# Tuning a helical minibinder against the ATP synthase epsilon chain

Target, the ATP synthase epsilon chain from Peptostreptococcaceae: MATFNLQIVTPDKLFYNEEVDMLVVRTTEGDVGILKGHTDYVASLDIGIIKIKKDGVFKEATIAGGFIQVDKEKTTILTEAAEWPIEIDVERAKKAKELAESIINRKLSEREMDMAEVRLKKALNRIRTAQKD

Starting binder, 74 residues: SEELQDRIMGLLFRKLQSNPEYAVFTPEDIILLMRAIREIVEDDDDDGDDEAAIADFERAFEGVVDDKLEELRR

Structure prediction before any mutation:
């Protein structure tokens, strides 16, 4: 299968830099599938999972939002955080979930609740990804 | 704040897209810039002065660009 280069960059490390068959991402406007030769494309990424197909095998990773740029030669994702399921610290994610829920349940200012909802979404995404069978 | 971090990350992203000269950046260079963004955002959270943080990023970015281009020409 034809391949393209995929780079995923976080402040902590170069999370991924390999030739891949296919990438599926969730943009703020919906899911987008990327194959070799995809037209130039730029979007903001939603909090969610990405699916990477390499050598016929799909892998999933969490993405904490970010940006994607696609061109003919490569695809680049910049994200604050990316994790494979085995890397996810489930206990830390559960604590983050509980904290965010506590803030939301106290019905503090609208700004504080909006921030807590984003944190809850990130925590739930990580827990679900880590517990996926 | 996460909104400020996303805004400055967007600025980095647009700068990398808009100027082919930045194609010389390695992934490691981009990681350093993203770490700088994280630190700038963390240091600025008490003041809430988003424009000062953006200015700090612009200066840091230009400094990295200048250093990178000089190293490559030598």
């Amino acid at each position: 299968m034809a391949t393209f280069n995929l780079q995923i960059v976080t402040p902590d490390k170069l999370f991924y830099n390999e030739e891949v068959d296919m990438l599926v991402v969730r943009t703020t406007e919906g899911d987008v599938g990327i194959l070799k030769g995809h037209t130039d494309y730029v979007a903001s990424l939603d909090i969610g999972i990405i699916k990477i197909k390499k050598d016929g095998v799909f892998k999933e990773a969490t993405i904490a939002g970010g940006f994607i740029q696609v061109d003919k030669e490569k695809t680049t994702i910049l994200t604050e955080a990316a994790e494979w399921p085995i890397e996810i610290d489930v206990e830390r994610a559960k604590k983050a979930k509980e904290l965010a829920e506590s803030i939301i349940n106290r019905k503090l200012s609208e700004r504080e609740m909006d921030m807590a909802e984003v944190r809850l979404k990130k925590a739930l995404n990580r827990i679900r990804t880590a517990q996926k069978d | 704040s996460e909104e400020l971090q996303d805004r400055i990350m967007g600025l980095l992203f647009r700068k990398l897209q808009s100027n082919p000269e930045y194609a010389v950046f390695t992934p490691e260079d981009i990681i350093l810039l993203m770490r700088a963004i994280r630190e700038i955002v963390e240091d600025d959270d008490d003041d809430g002065d988003d424009e000062a943080a953006i200015a700090d990023f612009e200066r840091a970015f230009e400094g990295v660009v200048d250093d990178k281009l000089e190293e490559l020409r030598r």

## The site

Binder helix 1 lies across target strands carrying Val42, Phe67, Ile68, Gln69 and Leu78. Helix 3 covers the target's Val9 to Leu14, including the Pro11 loop. Around this largely greasy surface sit the target's charged Asp12, Glu80 and Lys122.

All structures and binding outcomes here are computed, with no experiment behind them. Each round modifies the current lead, initially the starting binder. Swapped residues always belong to the binder, and the partners they touch belong to the target.

## The Phe67 patch and the helix 3 arginines

Round 1 is p.Phe13Val + p.Pro27His + p.Arg38Tyr. Phe13 covers Val42, Phe67, Ile68, Gln69 and Leu78, and Pro27 rests on Leu14. Arg38 lies against Pro11 and forms salt bridges with Asp12 and Glu80. The model says these swaps weaken the interface. It finds no reliable placement, but lost bulk and lost charge pairing are both plausible causes.

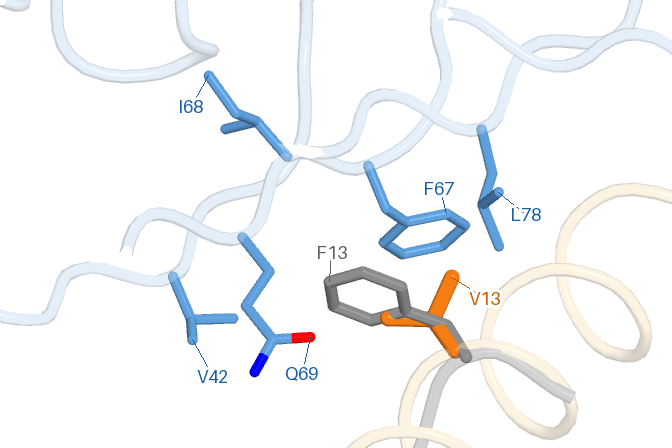
p.Phe13Val overlaid on the lead's pose near target Phe67 and Leu78, with the old side chain gray, the new one orange and target residues blue. These views use one predicted model apiece and draw its polar contacts as dashes; the text follows the consensus of the predictions, so the two can differ.

Round 2 tries p.Ile31Val + p.Arg38Asn. Ile31 touches Val9, Pro11, Lys13 and Leu14, while Arg38 pairs with both acids. This binder ends up predicted to bind worse, and its pose is uncertain. Asparagine is short and neutral, so it probably cannot replace arginine's bridges.

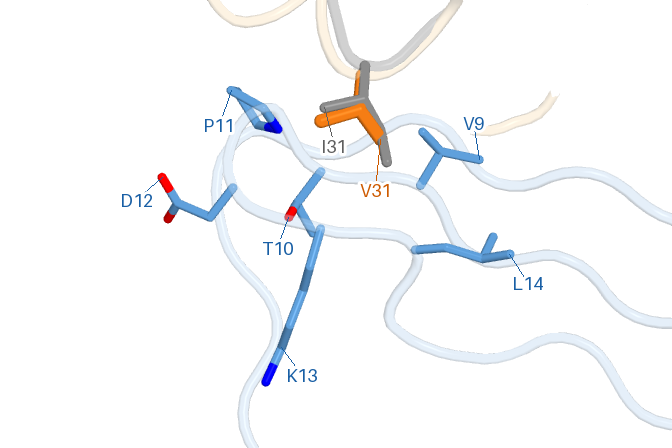
p.Ile31Val overlaid on the lead's pose beside target Val9 through Leu14.

Round 3 combines p.Asp6Gly + p.Phe13Tyr + p.Arg35Met. Asp6 grazes Phe67, Phe13 fills the greasy patch, and Arg35 leans on Pro11 while hydrogen bonding to the Pro11 and Asp12 backbone. Predicted binding drops, with no dependable pose. Methionine cannot donate those bonds, and tyrosine may bury a hydroxyl among nonpolar groups.

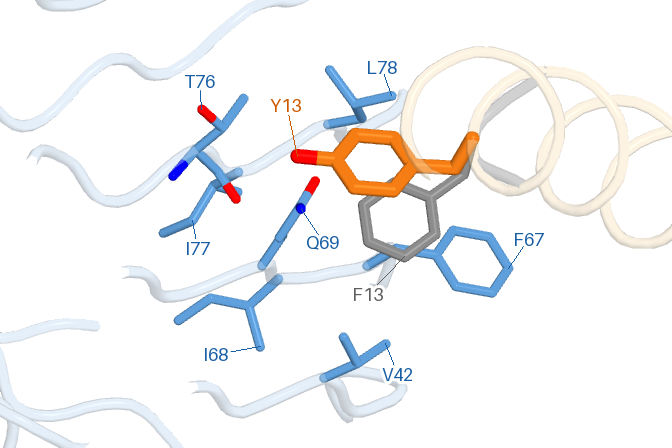
p.Phe13Tyr overlaid on the lead's pose near target Phe67, Gln69 and Leu78.

Round 4, p.Phe13His + p.Arg35Asn + p.Arg38Lys, replaces the ring on the Phe67 patch and both arginines at the Pro11 loop. If tested, it should come out behind the current lead. The placement is unresolved. Histidine may be too polar here, and lysine keeps the charge but lacks arginine's broad hydrogen bonding head.

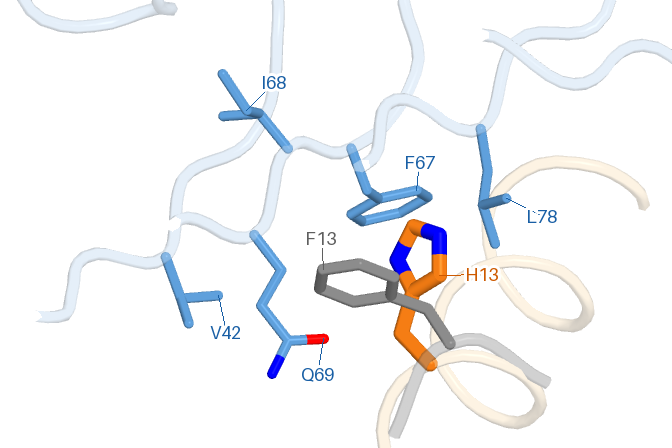
p.Phe13His overlaid on the lead's pose near target Val42, Phe67 and Leu78.

Round 5 builds p.Asp6Glu + p.Phe13Gly + p.Arg35Val, changing the two Phe67 neighbors and the arginine that holds the loop backbone. It is predicted to be the weaker binder, again without a trustworthy pose. Glycine likely leaves the patch uncovered, and it also tends to loosen helices.

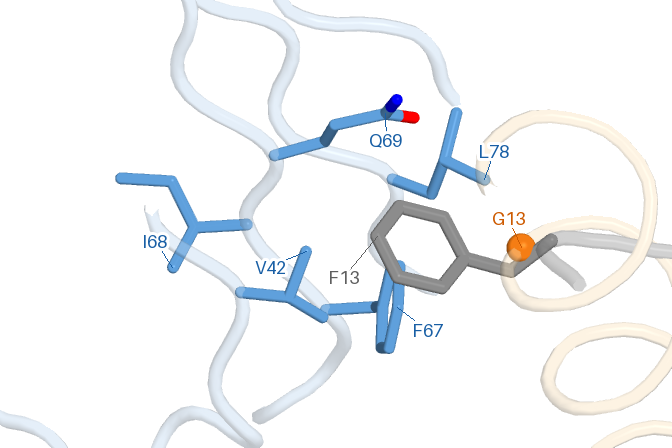
p.Phe13Gly with target Val42, Phe67, Ile68, Gln69 and Leu78.

Round 6 is p.Gln5Arg + p.Phe13Met. Gln5 touches and hydrogen bonds to Glu80, and Phe13 spans Val42 to Leu78. The model says the pair strengthens the interface, so it becomes the current lead. Arg5 forms a salt bridge with Glu80, and Met13 keeps the ring's partners except Val42. Binder Leu12 also gains target Leu78, and binder Met34 gains target Thr79. Charge pairing and a flexible nonpolar chain could both contribute.

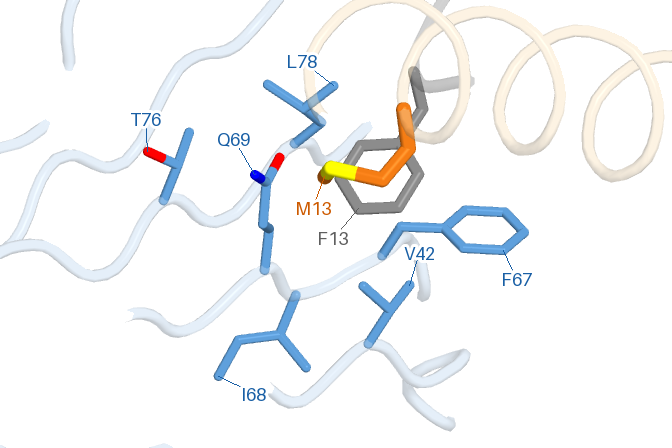
p.Phe13Met near target Phe67, Ile68, Gln69 and Leu78.

Round 7 tries p.Met9Ile + p.Asp46Pro. Met9 sits on Phe67 and Leu78, while Asp46, in a loop, only brushes Arg111. The binder ends up with better predicted binding, and both swaps carry forward. Ile9 keeps the same partners and Pro46 settles against Arg111. Meanwhile, binder Met34 loses target Val9 and Thr10, and binder Arg35 loses its bond to the target's Asp12 backbone. Stiffer residues may help, but the contacts alone do not explain the gain.

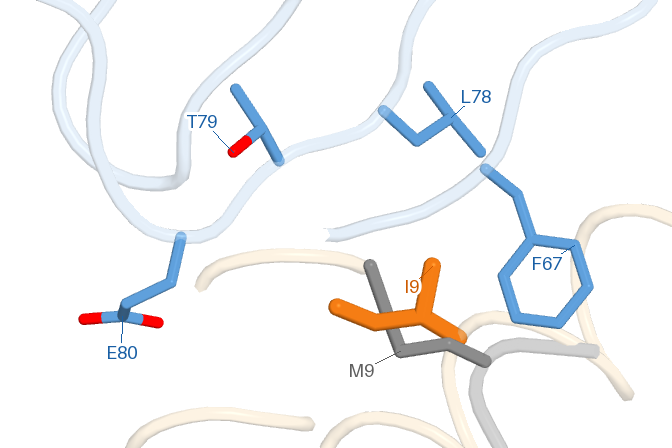
p.Met9Ile beside target Phe67, Leu78, Thr79 and Glu80.

## Helix 3 between Pro11 and Leu78

Round 8 combines p.Asp6His + p.Leu32Glu + p.Met34Leu. Asp6 skims Gly66 and Phe67, Leu32 has no stable partner, and Met34 spans Pro11, Leu78 and Thr79. Predicted binding drops sharply. His6 meets Phe67, Glu32 stays out of contact, and binder Glu2 slips off target Val118. Leu34 touches Val9, Thr10 and Pro11 but gives up Leu78 and Thr79, suggesting that it lacks methionine's reach.

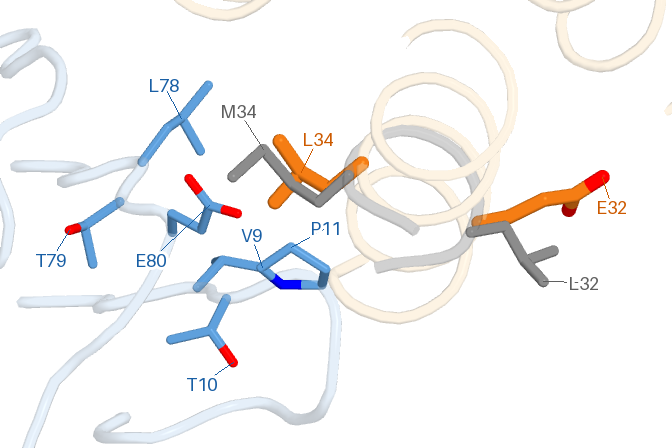
p.Met34Leu and p.Leu32Glu, with target Val9, Pro11, Leu78 and Thr79.

Round 9 is p.Ile31Val + p.Met34Leu. Ile31 now contacts Val9, Lys13 and Leu14, and Met34 links Pro11 to Leu78 and Thr79. If tested, this should fall far behind the current lead. No pose is convincing. Shortening neighboring side chains together may leave helix 3 poorly seated.

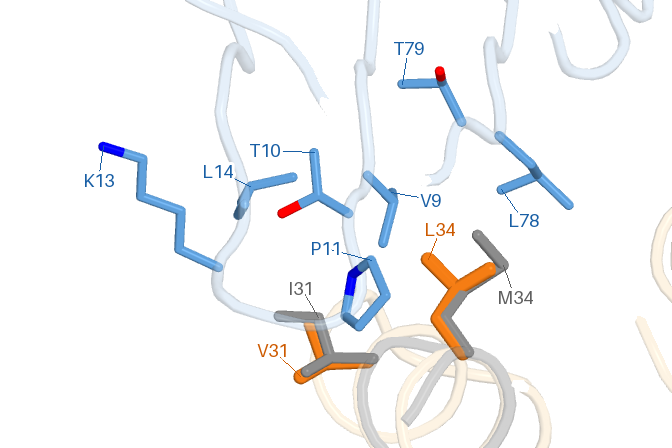
p.Met34Leu and p.Ile31Val overlaid on the lead's pose near target Val9, Pro11, Leu14 and Leu78.

## Helix 1 and the charged rim

Round 10 builds p.Glu2Ile + p.Gly10Asn. Glu2 rests on Val118 and pairs with Lys122, while Gly10 hardly meets Phe67. This variant is predicted to be the weaker binder. Ile2 touches Met115 and Val118, and Asn10 reaches Phe67. However, the Lys122 bridge disappears, as does binder Arg5's hold on target Glu80. The added packing apparently cannot pay for the lost charge pairs.

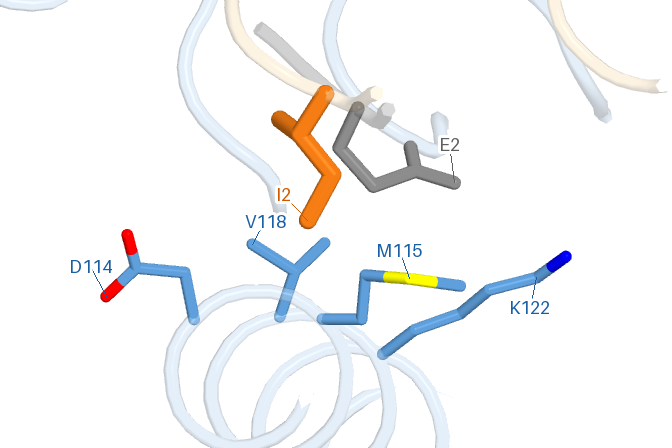
p.Glu2Ile near target Met115, Val118 and Lys122.

Round 11, p.Glu2Arg + p.Asp6Glu, changes the Val118 and Lys122 partner along with the acid skimming Gly66 and Phe67. The model says this greatly weakens the interface. Arg2 keeps Val118 but loses the bridge, and Glu6 remains marginal at Phe67. Placing a positive charge near target Lys122 is the likely problem.

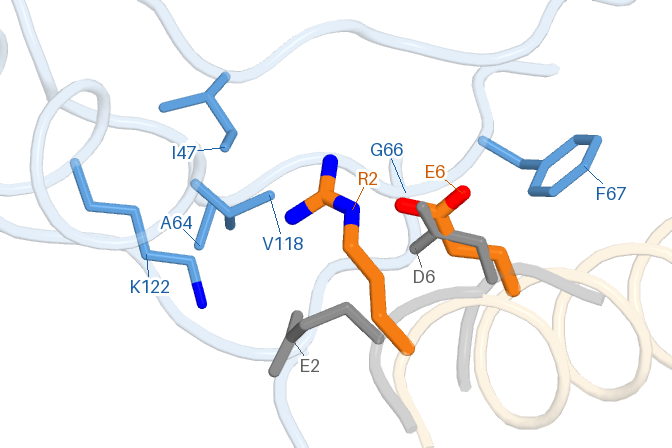
p.Glu2Arg and p.Asp6Glu with target Phe67, Val118 and Lys122.

Round 12 tries p.Arg5Gln + p.Met13Tyr. Arg5 pairs with Glu80, and Met13 covers Phe67, Ile68, Gln69 and Leu78. The binder ends up predicted to bind far worse, and cannot be placed reliably. Glutamine gives up the charge pair, while tyrosine may be too rigid and polar for the patch.

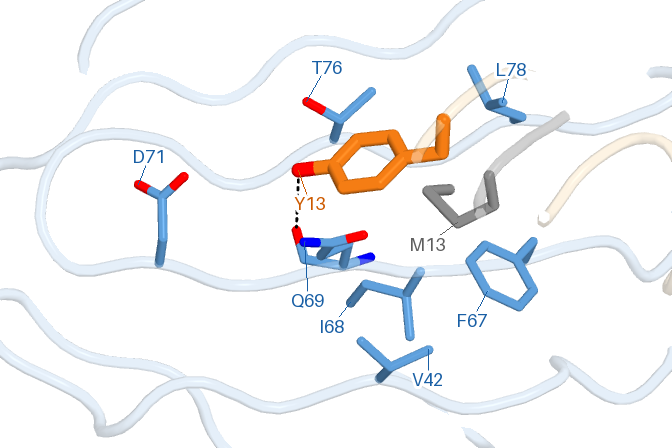
p.Met13Tyr near target Phe67, Gln69, Asp71 and Leu78.

Round 13 is p.Gly10His + p.Arg38His. Gly10 grazes Phe67. Arg38 lies against Pro11 and Glu80, bridges Asp12 and Glu80, and hydrogen bonds to the Glu80 backbone. Modelled binding drops steeply, leaving the pose in doubt. A shorter, mostly neutral histidine probably cannot sustain that network, and His10 may crowd Phe67.

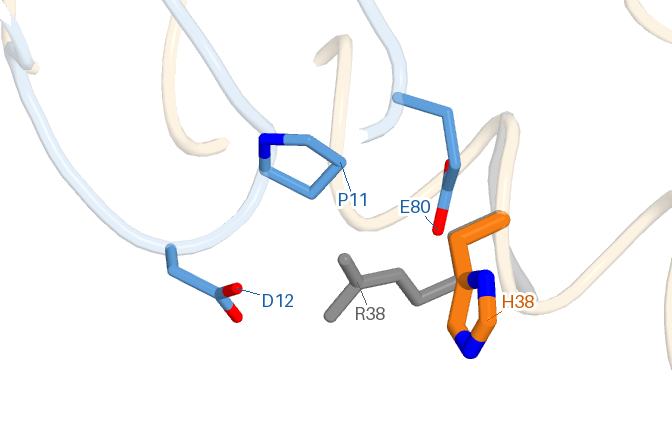
p.Arg38His overlaid on the lead's pose beside target Pro11, Asp12 and Glu80.

Round 14 combines p.Glu2Pro + p.Met13Leu, replacing the partner of Val118 and Lys122 and the methionine on the Phe67 patch. If tested, it should finish far behind the current lead. Pro2 makes no lasting contact. Leu13 keeps Phe67, Gln69 and Leu78 but misses Ile68, while binder Asp6 moves onto target Phe67. Either the missing bridge or leucine's branched shape could be responsible.

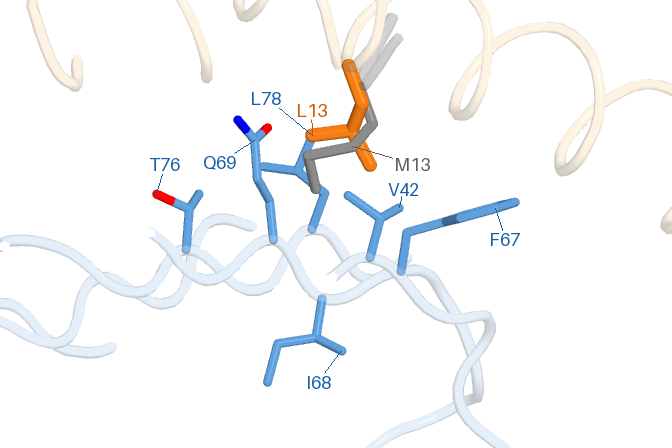
p.Met13Leu near target Phe67, Ile68, Gln69 and Leu78.

Round 15 builds p.Arg5Lys + p.Met13Leu, altering the Glu80 partner and the residue covering Phe67, Ile68, Gln69 and Leu78. It is predicted to be much the weaker binder, with no credible pose. Both swaps look conservative, which suggests that shape matters beyond charge or greasiness in at least one position.

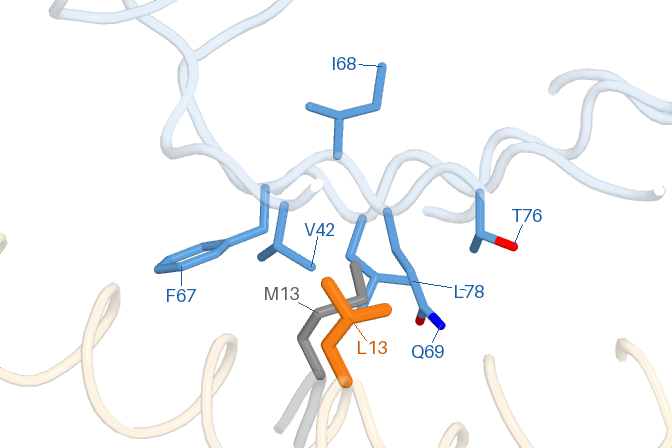
p.Met13Leu with target Val42, Phe67, Ile68 and Leu78.

## The Val9 strand and the binder's periphery

Round 16 is p.Ile30Leu + p.Arg74Gln. Ile30 touches Val9, and terminal Arg74 has no regular partner. The model says the pair strengthens the interface, making this the current lead. Leu30 still touches Val9, and Gln74 remains free. The contacts offer no explanation, though leucine generally suits a helix better than isoleucine.

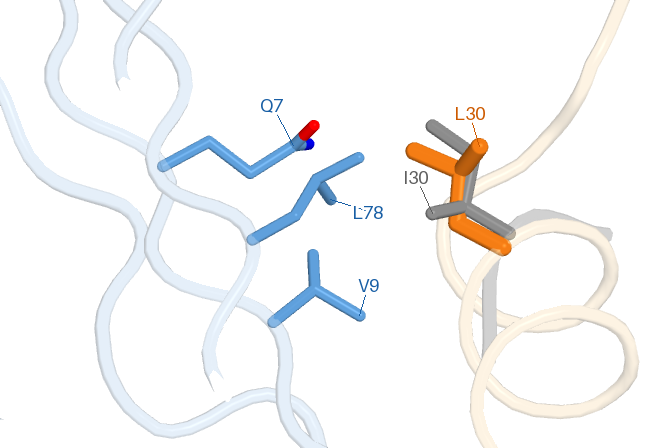
p.Ile30Leu beside target Gln7, Val9 and Leu78.

Round 17 tries p.Met34Leu + p.Glu39Gln. Met34 contacts Pro11, Leu78 and Thr79, whereas Glu39 holds nothing steadily. The binder ends up with worse predicted binding. Leu34 touches Val9, Thr10, Pro11 and Leu78 but loses Thr79. Gln39 stays clear, and binder Arg35 gains packing against target Pro11. With Leu34 in yet another losing variant, methionine's reach toward Thr79 looks useful.

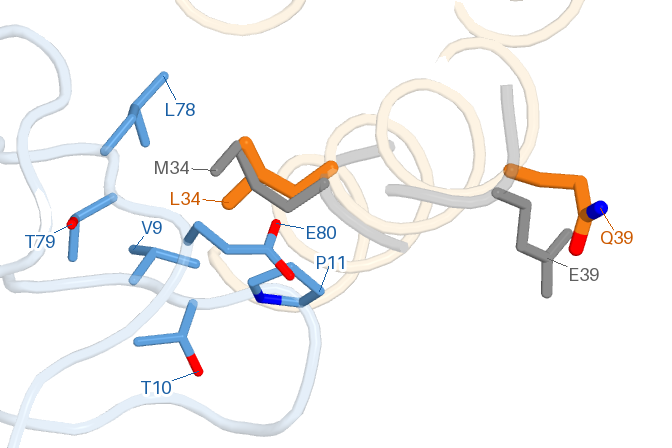
p.Met34Leu and p.Glu39Gln, with target Val9, Pro11, Leu78 and Thr79.

Round 18 combines p.Asp6His + p.Tyr22Ala + p.Ile31Val. Asp6 skims Gly66 and Phe67, Tyr22 in helix 2 has no steady partner, and Ile31 touches Lys13 and Leu14. Predicted binding rises, and all three swaps join the current lead. His6 hydrogen bonds to Ser44 and rests on Phe67, Val31 adds Val9, and Ala22 makes no contact. Binder Pro27 gains target Gln7 and binder Arg35 leans on target Pro11, while binder Arg38 packs less against target Glu80. The new hydrogen bond may help, but His6 and Val31 also appear in losing variants, so context seems to matter.

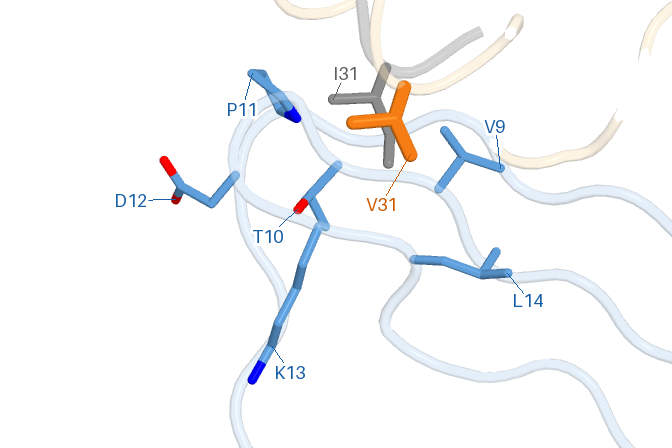
p.Ile31Val beside target Val9, Lys13 and Leu14.

Round 19 is p.Gly63Arg + p.Val64Ile, at helix 4 positions with no steady target contact. If tested, it should come out about level with the current lead, which stays in place. Neither new side chain engages the target, which probably explains the tie.

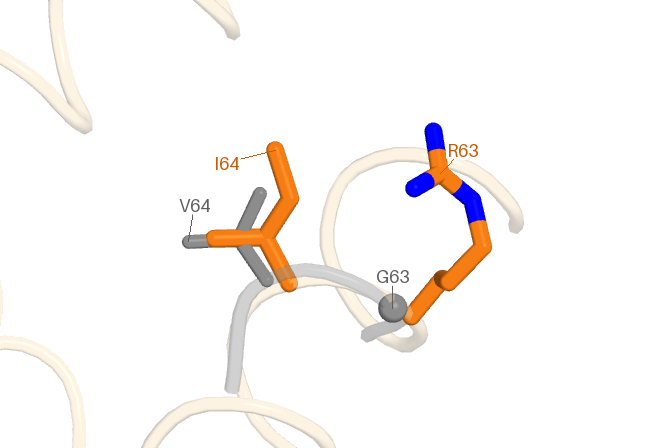
p.Gly63Arg and p.Val64Ile, with no target residue close enough to draw.

## The whole interface

The best design comes from round 18: SEELRHRIIGLLMRKLQSNPEAAVFTPEDLVLLMRAIREIVEDDDPDGDDEAAIADFERAFEGVVDDKLEELRQ

It carries p.Gln5Arg + p.Asp6His + p.Met9Ile + p.Phe13Met + p.Tyr22Ala + p.Ile30Leu + p.Ile31Val + p.Asp46Pro + p.Arg74Gln. Its modelled interface is confident, and it is predicted to bind far better than the start.

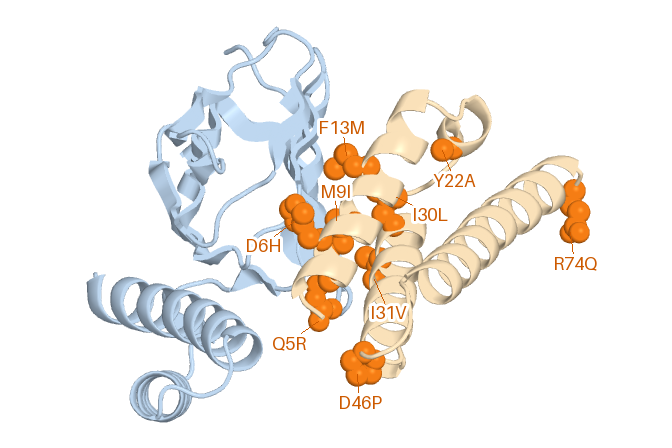
The final complex, with the target pale blue, the binder pale orange and side chains changed from the start as orange spheres.

Since the swaps come in groups, individual preferences are inferences. The predictions favor a nonpolar center, with binder Ile9 and Met13 over target Phe67 and Leu78, and binder Leu30 and Val31 on target Val9. Binder Met34 suits the stretch between target Pro11 and Thr79.

At the rim, they favor binder Glu2 facing target Lys122, binder Arg5 facing target Glu80, and binder Arg38 bridging target Asp12 and Glu80. Binder Arg35 holds the target's Pro11 backbone, and binder His6 can reach target Ser44.

The predictions argue against losing the acid at binder position 2 or replacing those arginines, even with lysine at 5 or 38. They also disfavor leucine at 13 or 34, and small or polar residues at 13.